Researcher: The target is a DSBA-like thioredoxin domain-containing protein from Rhodopirellula sp.

Target sequence: MSGSVAILYTDFVCPWCYIIEKELEPFITRDQLSIEYVYYPLHPETPDEGMTLNELFSGRNVDVEKAQQAIRLKAQTMGLKWTTRNHTYNSRNAQLLAKYLEGSEYHDAFRGQVFDAYFGRDKNISDPGLLSDIFLTLNIPGRNVRELLIDPDLNAILDADWNRCRSVGITGVPTLCYEDRYCVGAQNSDILRRLFDSGG

Starting nanobody, numbered sequentially along the chain: EVQLVESGGGLVQPGGSLRLSCTTSTSLLDILKIGWYRQAPGKQRELVASIFRNPDLTYADSMKGRFTISRDNARNTVFLEMNNLTTEDTAVYYCNALVPAAEGVYKSYWGQGTQVTVSS

Predicted complex (target, then binder):
Amino acid sequence: MSGSVAILYTDFVCPWCYIIEKELEPFITRDQLSIEYVYYPLHPETPDEGMTLNELFSGRNVDVEKAQQAIRLKAQTMGLKWTTRNHTYNSRNAQLLAKYLEGSEYHDAFRGQVFDAYFGRDKNISDPGLLSDIFLTLNIPGRNVRELLIDPDLNAILDADWNRCRSVGITGVPTLCYEDRYCVGAQNSDILRRLFDSGG
Amino acid sequence: EVQLVESGGGLVQPGGSLRLSCTTSTSLLDILKIGWYRQAPGKQRELVASIFRNPDLTYADSMKGRFTISRDNARNTVFLEMNNLTTEDTAVYYCNALVPAAEGVYKSYWGQGTQVTVSS
């Protein structure tokens, strides 16, 4: 168990990804599970200023209000912050900075702050100013955010994540892979336990 | 143990067509997702097309309309129709299925692959 790494395909604008991050916490802290995060482009064509959820799901048979109510109830049950939101935002900039922070002590806190900014406070996580404020709040040292966002090596690292999603055949998030076994979509802790116990 | 057997590969001229078949030892109605991947020499394996148990789900099509995936549930067979082939389509084509292993948990199974060679 402790030598194995689970792979989580994820995106910051995915509400069920926000949920599964919380569901995974006891496995990480108590069972010392390691997670490799691979970022997925859920809505890569979203403009920098964002778009409304109604526009995003236009022409898809989706009741946005009803879907939001179900997810809000689940988030509240788990103690996650949730605000009413009418927009989605481009997640690429946040993904780039998460890749930059991989392996550092700031990685988990940064990811948590990004999810909280979007789902908890309806903030535009594409905004370099917002992302700089998160770095400042977390006392993250080193290079400034605006330089990182245009760094060609960092962009290549994130592009490799997006290409890996295509190569593996990931068409939705969250997707969790442990060894040769998969959980697709949101899962509760009992199902996650089954996934990790089957590693034996 | 689920078995996947690919067939239909071979040598074809550029501009030609091939139909690949993947026959499974389990019902397609039990499989969450089944699809085709390919690996050209010296390249990473890549998704070509997939189909979900729920037919309303979107599947990836890396070749923009040249490749079509379909299924025959009665014969436990998934097909990849490949049209207007080019030399860049030369690869080993693999079938992959996500099959239930426990409630909410799926296991990935691969076939042995079938060679497609596009050459004049």

Modeller: All the structures and binding outcomes here are computed, and none is measured in an experiment.

Researcher: Is the S108D variant going to bind the target worse?

Modeller: Yes, it is predicted to bind far worse. In the parent, S108 of the binder's CDR3 makes a backbone-to-backbone hydrogen bond with target D180 and rests against target Y182. With aspartate, no reliable binding arrangement emerges. A negative charge beside D180 is a plausible cause.

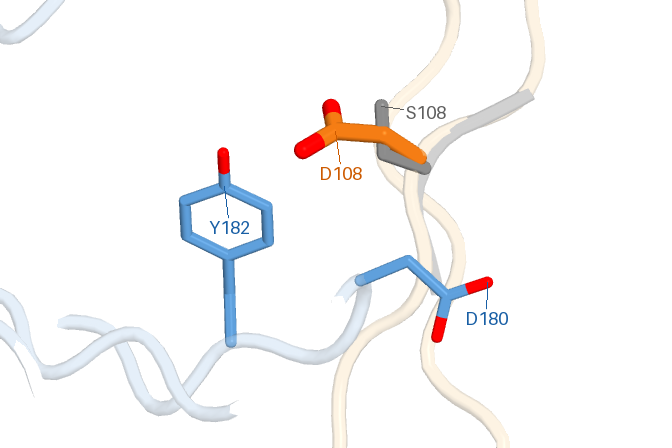
S108D laid onto the parent's pose near target D180 and Y182, with the old side chain gray, the new one orange and target residues blue. Only one of the repeated predictions is pictured each time, with dashes for its possible hydrogen bonds; only those that persist from model to model count as bonds in the text.

Researcher: Should I prioritize G104T when choosing which binders to make?

Modeller: No, predicted binding falls steeply. This CDR3 glycine only grazes target Y182, C183, Q187 and I191, and the threonine variant has no dependable placement. The loop may need glycine's flexibility, or there may be no room for a side chain.

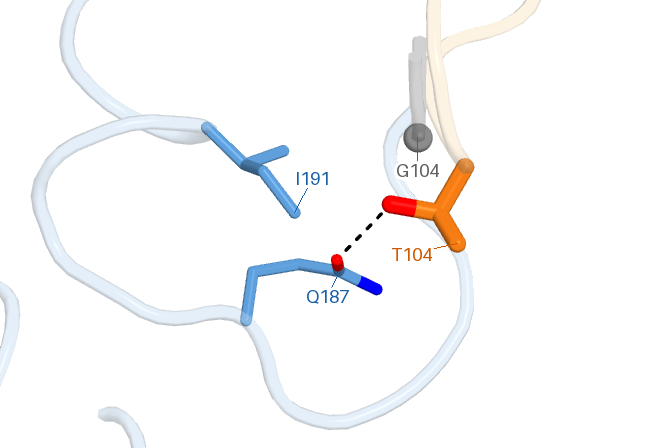
G104T with target Q187 and I191.

Researcher: If A101Y were made, would binding suffer?

Modeller: No, it is expected to improve. The CDR3 alanine hardly reaches target R181, whereas tyrosine lies against it, and an aromatic ring is a good partner for arginine. Elsewhere, binder E46 and L47 engage target S167, replacing the hydrogen bond from binder R45, while binder L32 and Y37 lose contact with target V184 and G169, respectively. The variant with A101Y becomes the parent.

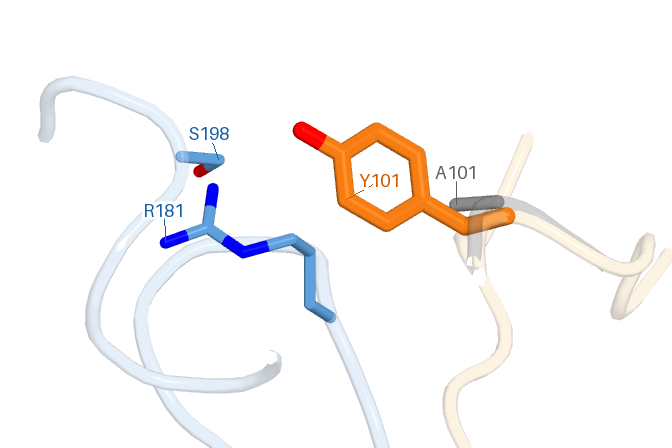
A101Y with target R181 and S198.

Researcher: Is S108Y going to bind worse than this parent?

Modeller: Yes, much worse in the prediction. Serine's contacts with target D180 and Y182 give way to a complex too uncertain to interpret. Tyrosine is uncharged, so bulk may also be a problem here.

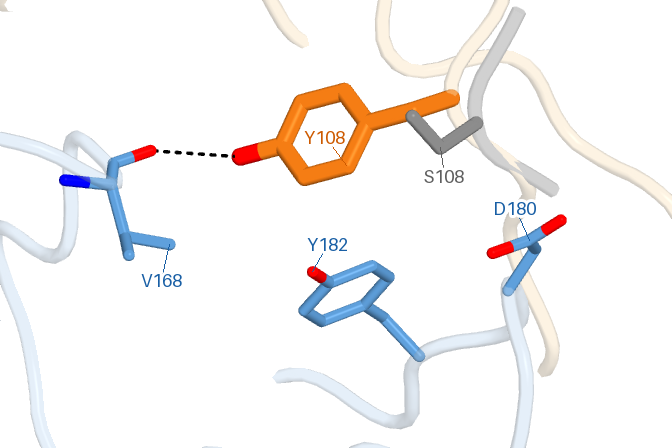
S108Y with target V168, D180 and Y182.

Researcher: Should I prioritize V99A?

Modeller: There is no particular reason to, as predicted binding is about unchanged. Neither valine nor alanine at this CDR3 position touches the target consistently. Binder E46 loses contact with target S167, and binder A102 with target R194, at no evident cost. The parent keeps V99.

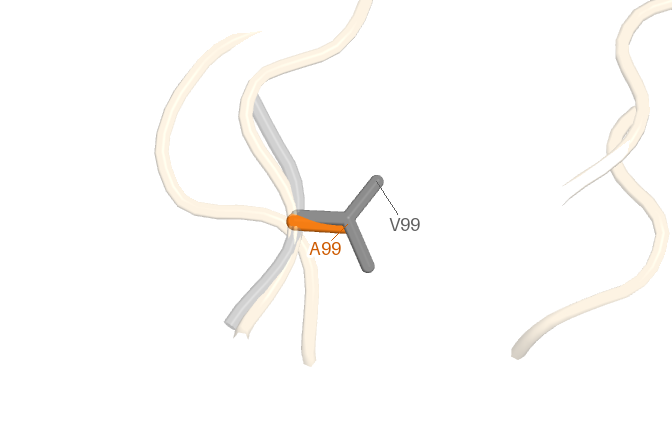
V99A, with no target residue close enough to draw.

Researcher: Would binding suffer with A102W?

Modeller: Yes, the modelled loss is large. The small CDR3 alanine sits against R194, on a target helix, and with tryptophan the binder finds no convincing position. The large ring is probably hard to accommodate there.

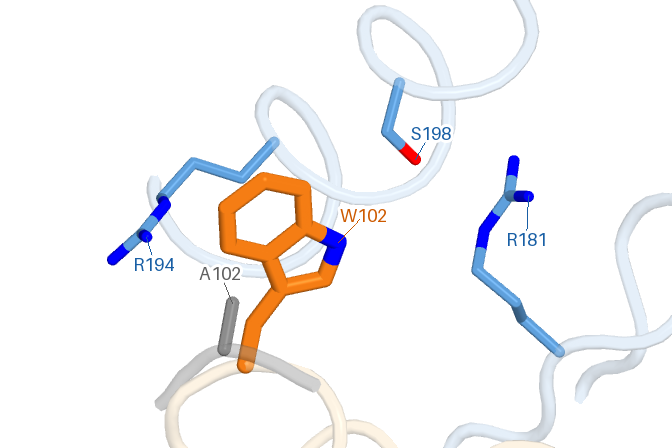
A102W with target R181, R194 and S198.

Researcher: Is the N54Q variant going to bind worse?

Modeller: No, it is predicted to bind better. This CDR2 position has no lasting target contact with either amide side chain. Binder T58 newly meets T171 in a target loop, so the effect may be indirect, though the contacts don't establish a cause. N54Q joins A101Y in the parent.

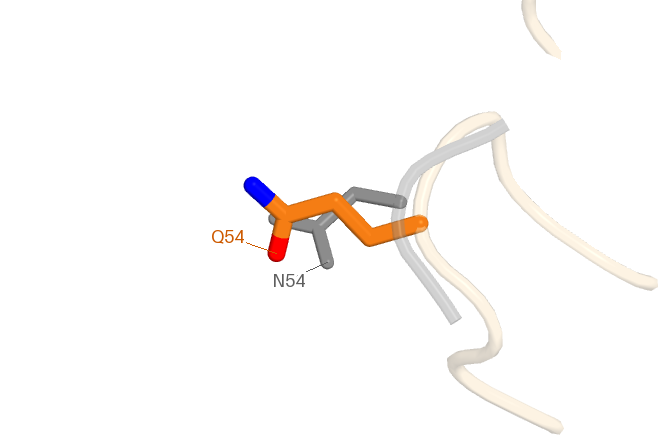
N54Q, with no target residue near enough to show.

Researcher: Does V105W deserve priority?

Modeller: No, computed binding drops sharply. Valine in CDR3 nestles among target R181, R194 and L195, where a strand meets a helix. The tryptophan variant yields no trustworthy complex, which suggests that this space is too tight for it.

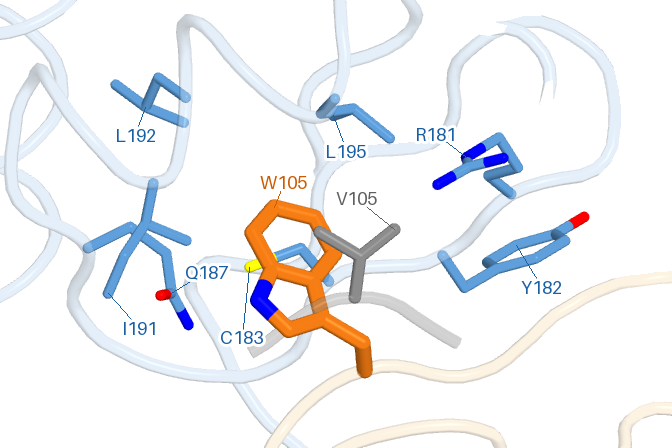
V105W with target R181, Y182, C183, Q187, I191, L192 and L195.

Researcher: If E103P were made, would binding suffer?

Modeller: Yes, it is expected to weaken. This CDR3 glutamate holds target R194 through both a backbone hydrogen bond and a salt bridge. Proline keeps the hydrogen bond and leans on the arginine, but cannot pair with its charge. The lost salt bridge is the likely cost.

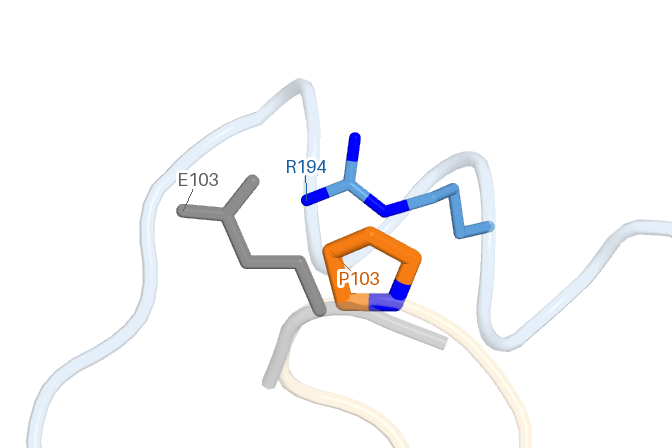
E103P with target R194.

Researcher: Is A102W going to bind worse now that the parent carries N54Q?

Modeller: Yes, again far worse by prediction. This time there is an interpretable complex, with tryptophan touching target R194 as alanine does. Further along, binder K107 loses its salt bridge with target D180, although binder S108 gains contact with that aspartate. Fitting the ring in may disturb the rest of CDR3.

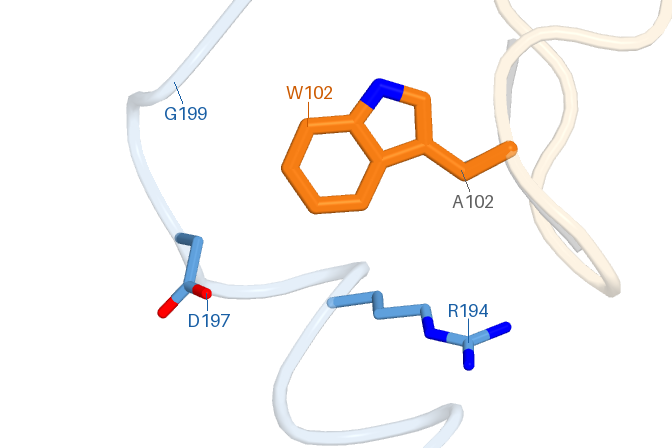
A102W with target R194, D197 and G199.

Researcher: Should I put V105I high on my list?

Modeller: No, predicted binding falls a long way. Isoleucine meets the same target residues as valine, R181, R194 and L195, and the only contact lost is binder T58 with target T171. That hardly explains so large a drop. Taken with tryptophan, it suggests that even one extra carbon overfills the site.

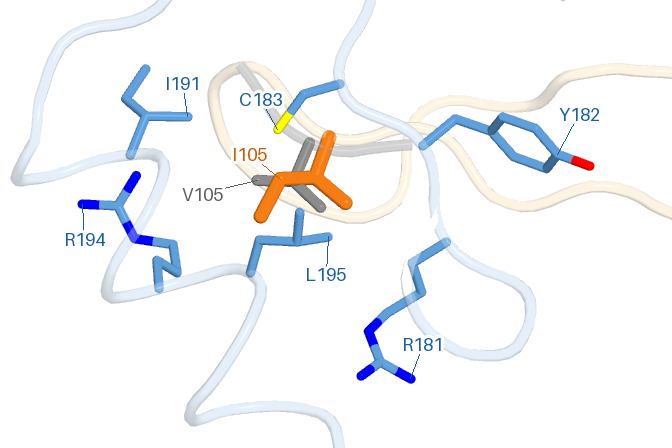
V105I with target R181, Y182, C183, I191, R194 and L195.

Researcher: Would L98Y hurt binding?

Modeller: Yes, in the model it would. The CDR3 leucine lies against target Y182, and tyrosine extends to V184 as well. Binder Y37 gains a hydrogen bond and packing with target G169, and binder E103 reaches target I191. However, binder L47 loses its backbone bond to target S167 and its contact with G169, and binder T58 leaves target T171. The larger ring seems to shift how the framework sits, and the new contacts don't compensate.

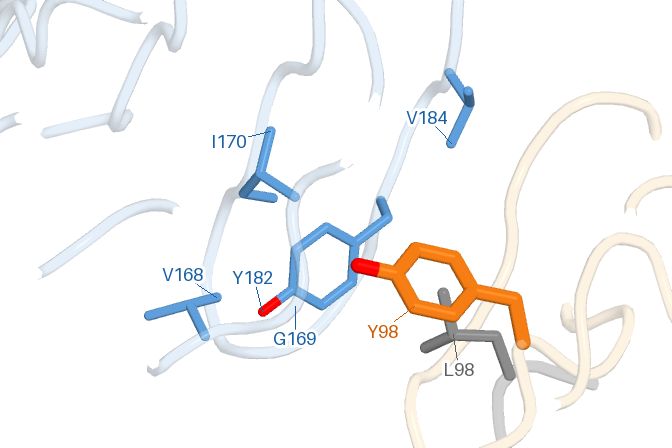
L98Y with target V168, G169, I170, Y182 and V184.

Researcher: Is the P55I variant going to bind worse?

Modeller: No, better, according to the prediction. Neither residue at this CDR2 position stays in contact with the target. Binder E103 adds packing against target R194, while binder T58 parts from target T171, so that contact appears dispensable. Removing proline might relax the loop, but the contacts leave the reason unclear. P55I is carried into the parent.

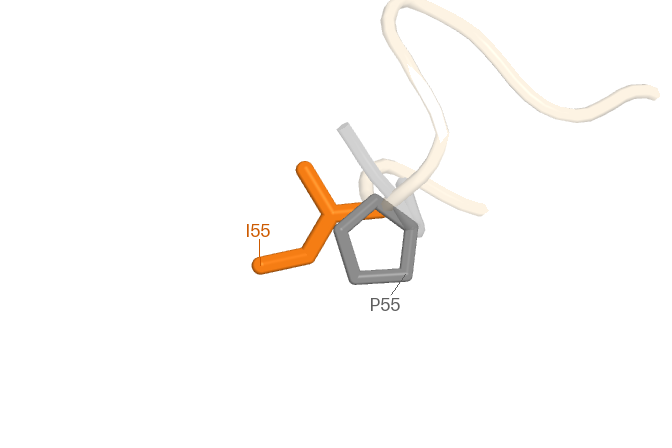
P55I, with no target residue within drawing range.

Researcher: Should I prioritize S108R?

Modeller: No, expected binding is much lower. Arginine stays against target Y182 and forms hydrogen bonds to it and to the backbone of target V168, but serine's backbone bond with target D180 is gone. Binder Y37 gives up its hold on V168 while gaining contact with target G169, and binder L47 loses its backbone bond to target S167. The long side chain appears to displace Y37 from its partner.

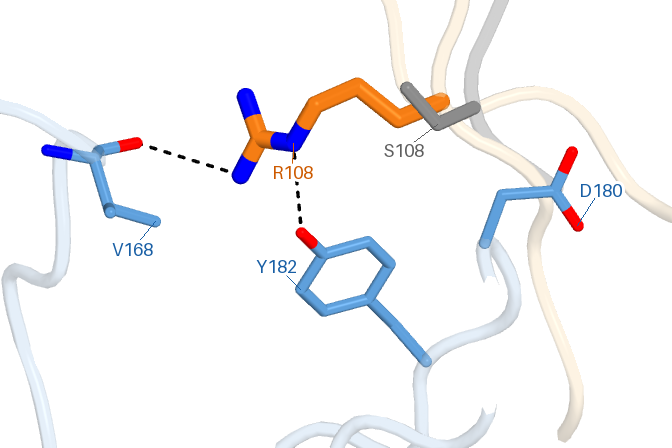
S108R with target V168, D180 and Y182.

Researcher: If L32R were made, would binding suffer?

Modeller: Yes, heavily in the prediction. In the current parent, this CDR1 leucine rests on V184 in a target strand, and arginine only skims it. A charged side chain is probably a poor match for that hydrophobic spot.

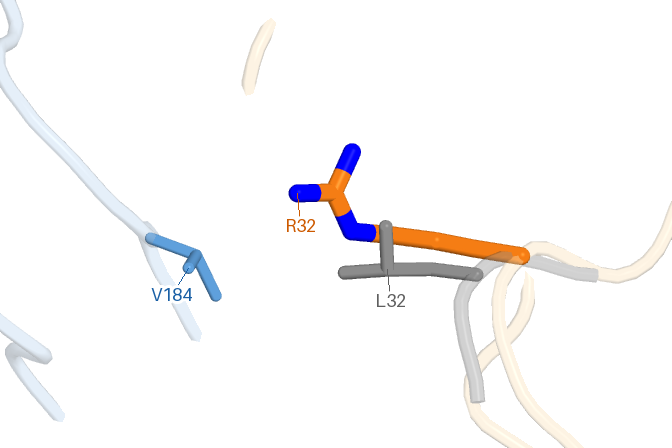
L32R with target V184.

Researcher: Is S108D going to bind worse on the current parent?

Modeller: Yes, it is predicted to be worse, though by less than on the starting design. Aspartate keeps serine's backbone bond with target D180 and its contact with Y182, and also presses against D180 itself. Binder E103 loses its packing against target R194. With the backbone bond intact, repulsion between the neighboring aspartates is a reasonable explanation.

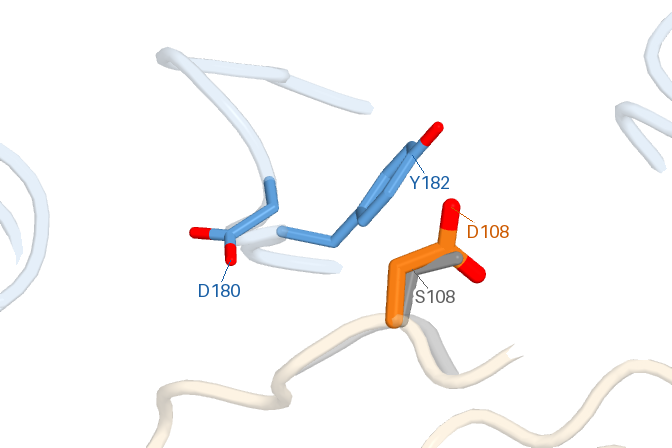
S108D with target D180 and Y182.

Researcher: Is S108P one to prioritize?

Modeller: No, computed binding falls markedly. Proline touches target D180 and Y182, but it has no backbone NH to donate, and serine's hydrogen bond with D180 disappears. Binder K107 also loses packing against D180, binder L47 loses its backbone bond to target S167, and binder Y37 loses packing with target V168 while gaining it with G169. Serine seems to suit this position by being small, uncharged and free to bond through its backbone.

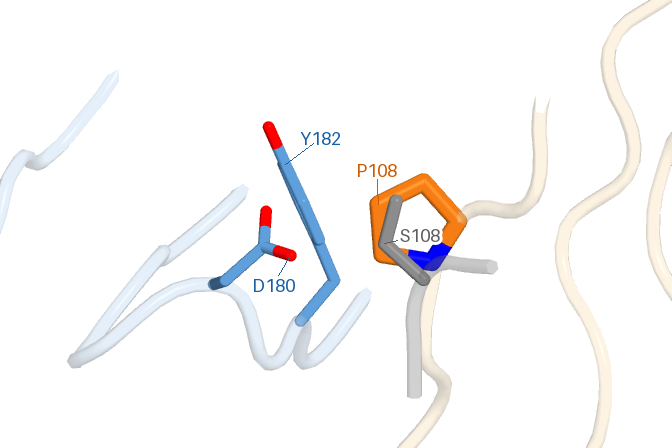
S108P with target D180 and Y182.

Researcher: Which design comes out best overall?

Modeller: The one carrying A101Y+N54Q+P55I. It is predicted to bind far better than the starting nanobody, and its interface is modelled with confidence.

Final sequence: EVQLVESGGGLVQPGGSLRLSCTTSTSLLDILKIGWYRQAPGKQRELVASIFRQIDLTYADSMKGRFTISRDNARNTVFLEMNNLTTEDTAVYYCNALVPYAEGVYKSYWGQGTQVTVSS

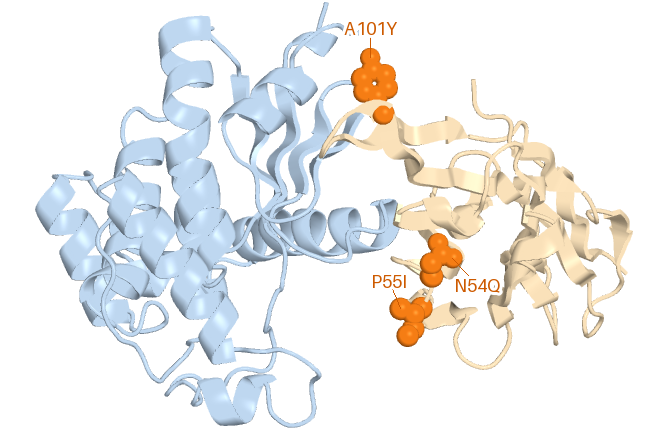
The whole final complex, with the target pale blue, the binder pale orange and the side chains that differ from the start as orange spheres.

Researcher: What does this target want from a binder?

Modeller: The predictions favor a CDR3 that runs along the target's strand edge, with backbone hydrogen bonds from binder Y106 to target Y182 and from binder S108 to target D180. Complementary charges flank that pairing, binder K107 with target D180 and binder E103 with target R194. They also favor an aromatic ring at binder 101 against target R181, and compact residues nearby: glycine at 104, alanine at 102, serine at 108, and valine at 105 among target R181, R194 and L195.

Around that core, the favored design has leucine at 98 against target Y182, and hydrophobic L32 and F52 against target V184. Binder K33, Y37 and L47 make hydrogen bonds to the target backbone at G169, V168 and S167, respectively. In CDR2, glutamine at 54 and isoleucine at 55 are preferred without steadily touching the target.

The predictions argue against enlarging binder positions 98, 102, 104 or 105, replacing the glutamate at 103 with proline, putting arginine at 32, or placing a charged, bulky or proline residue at 108.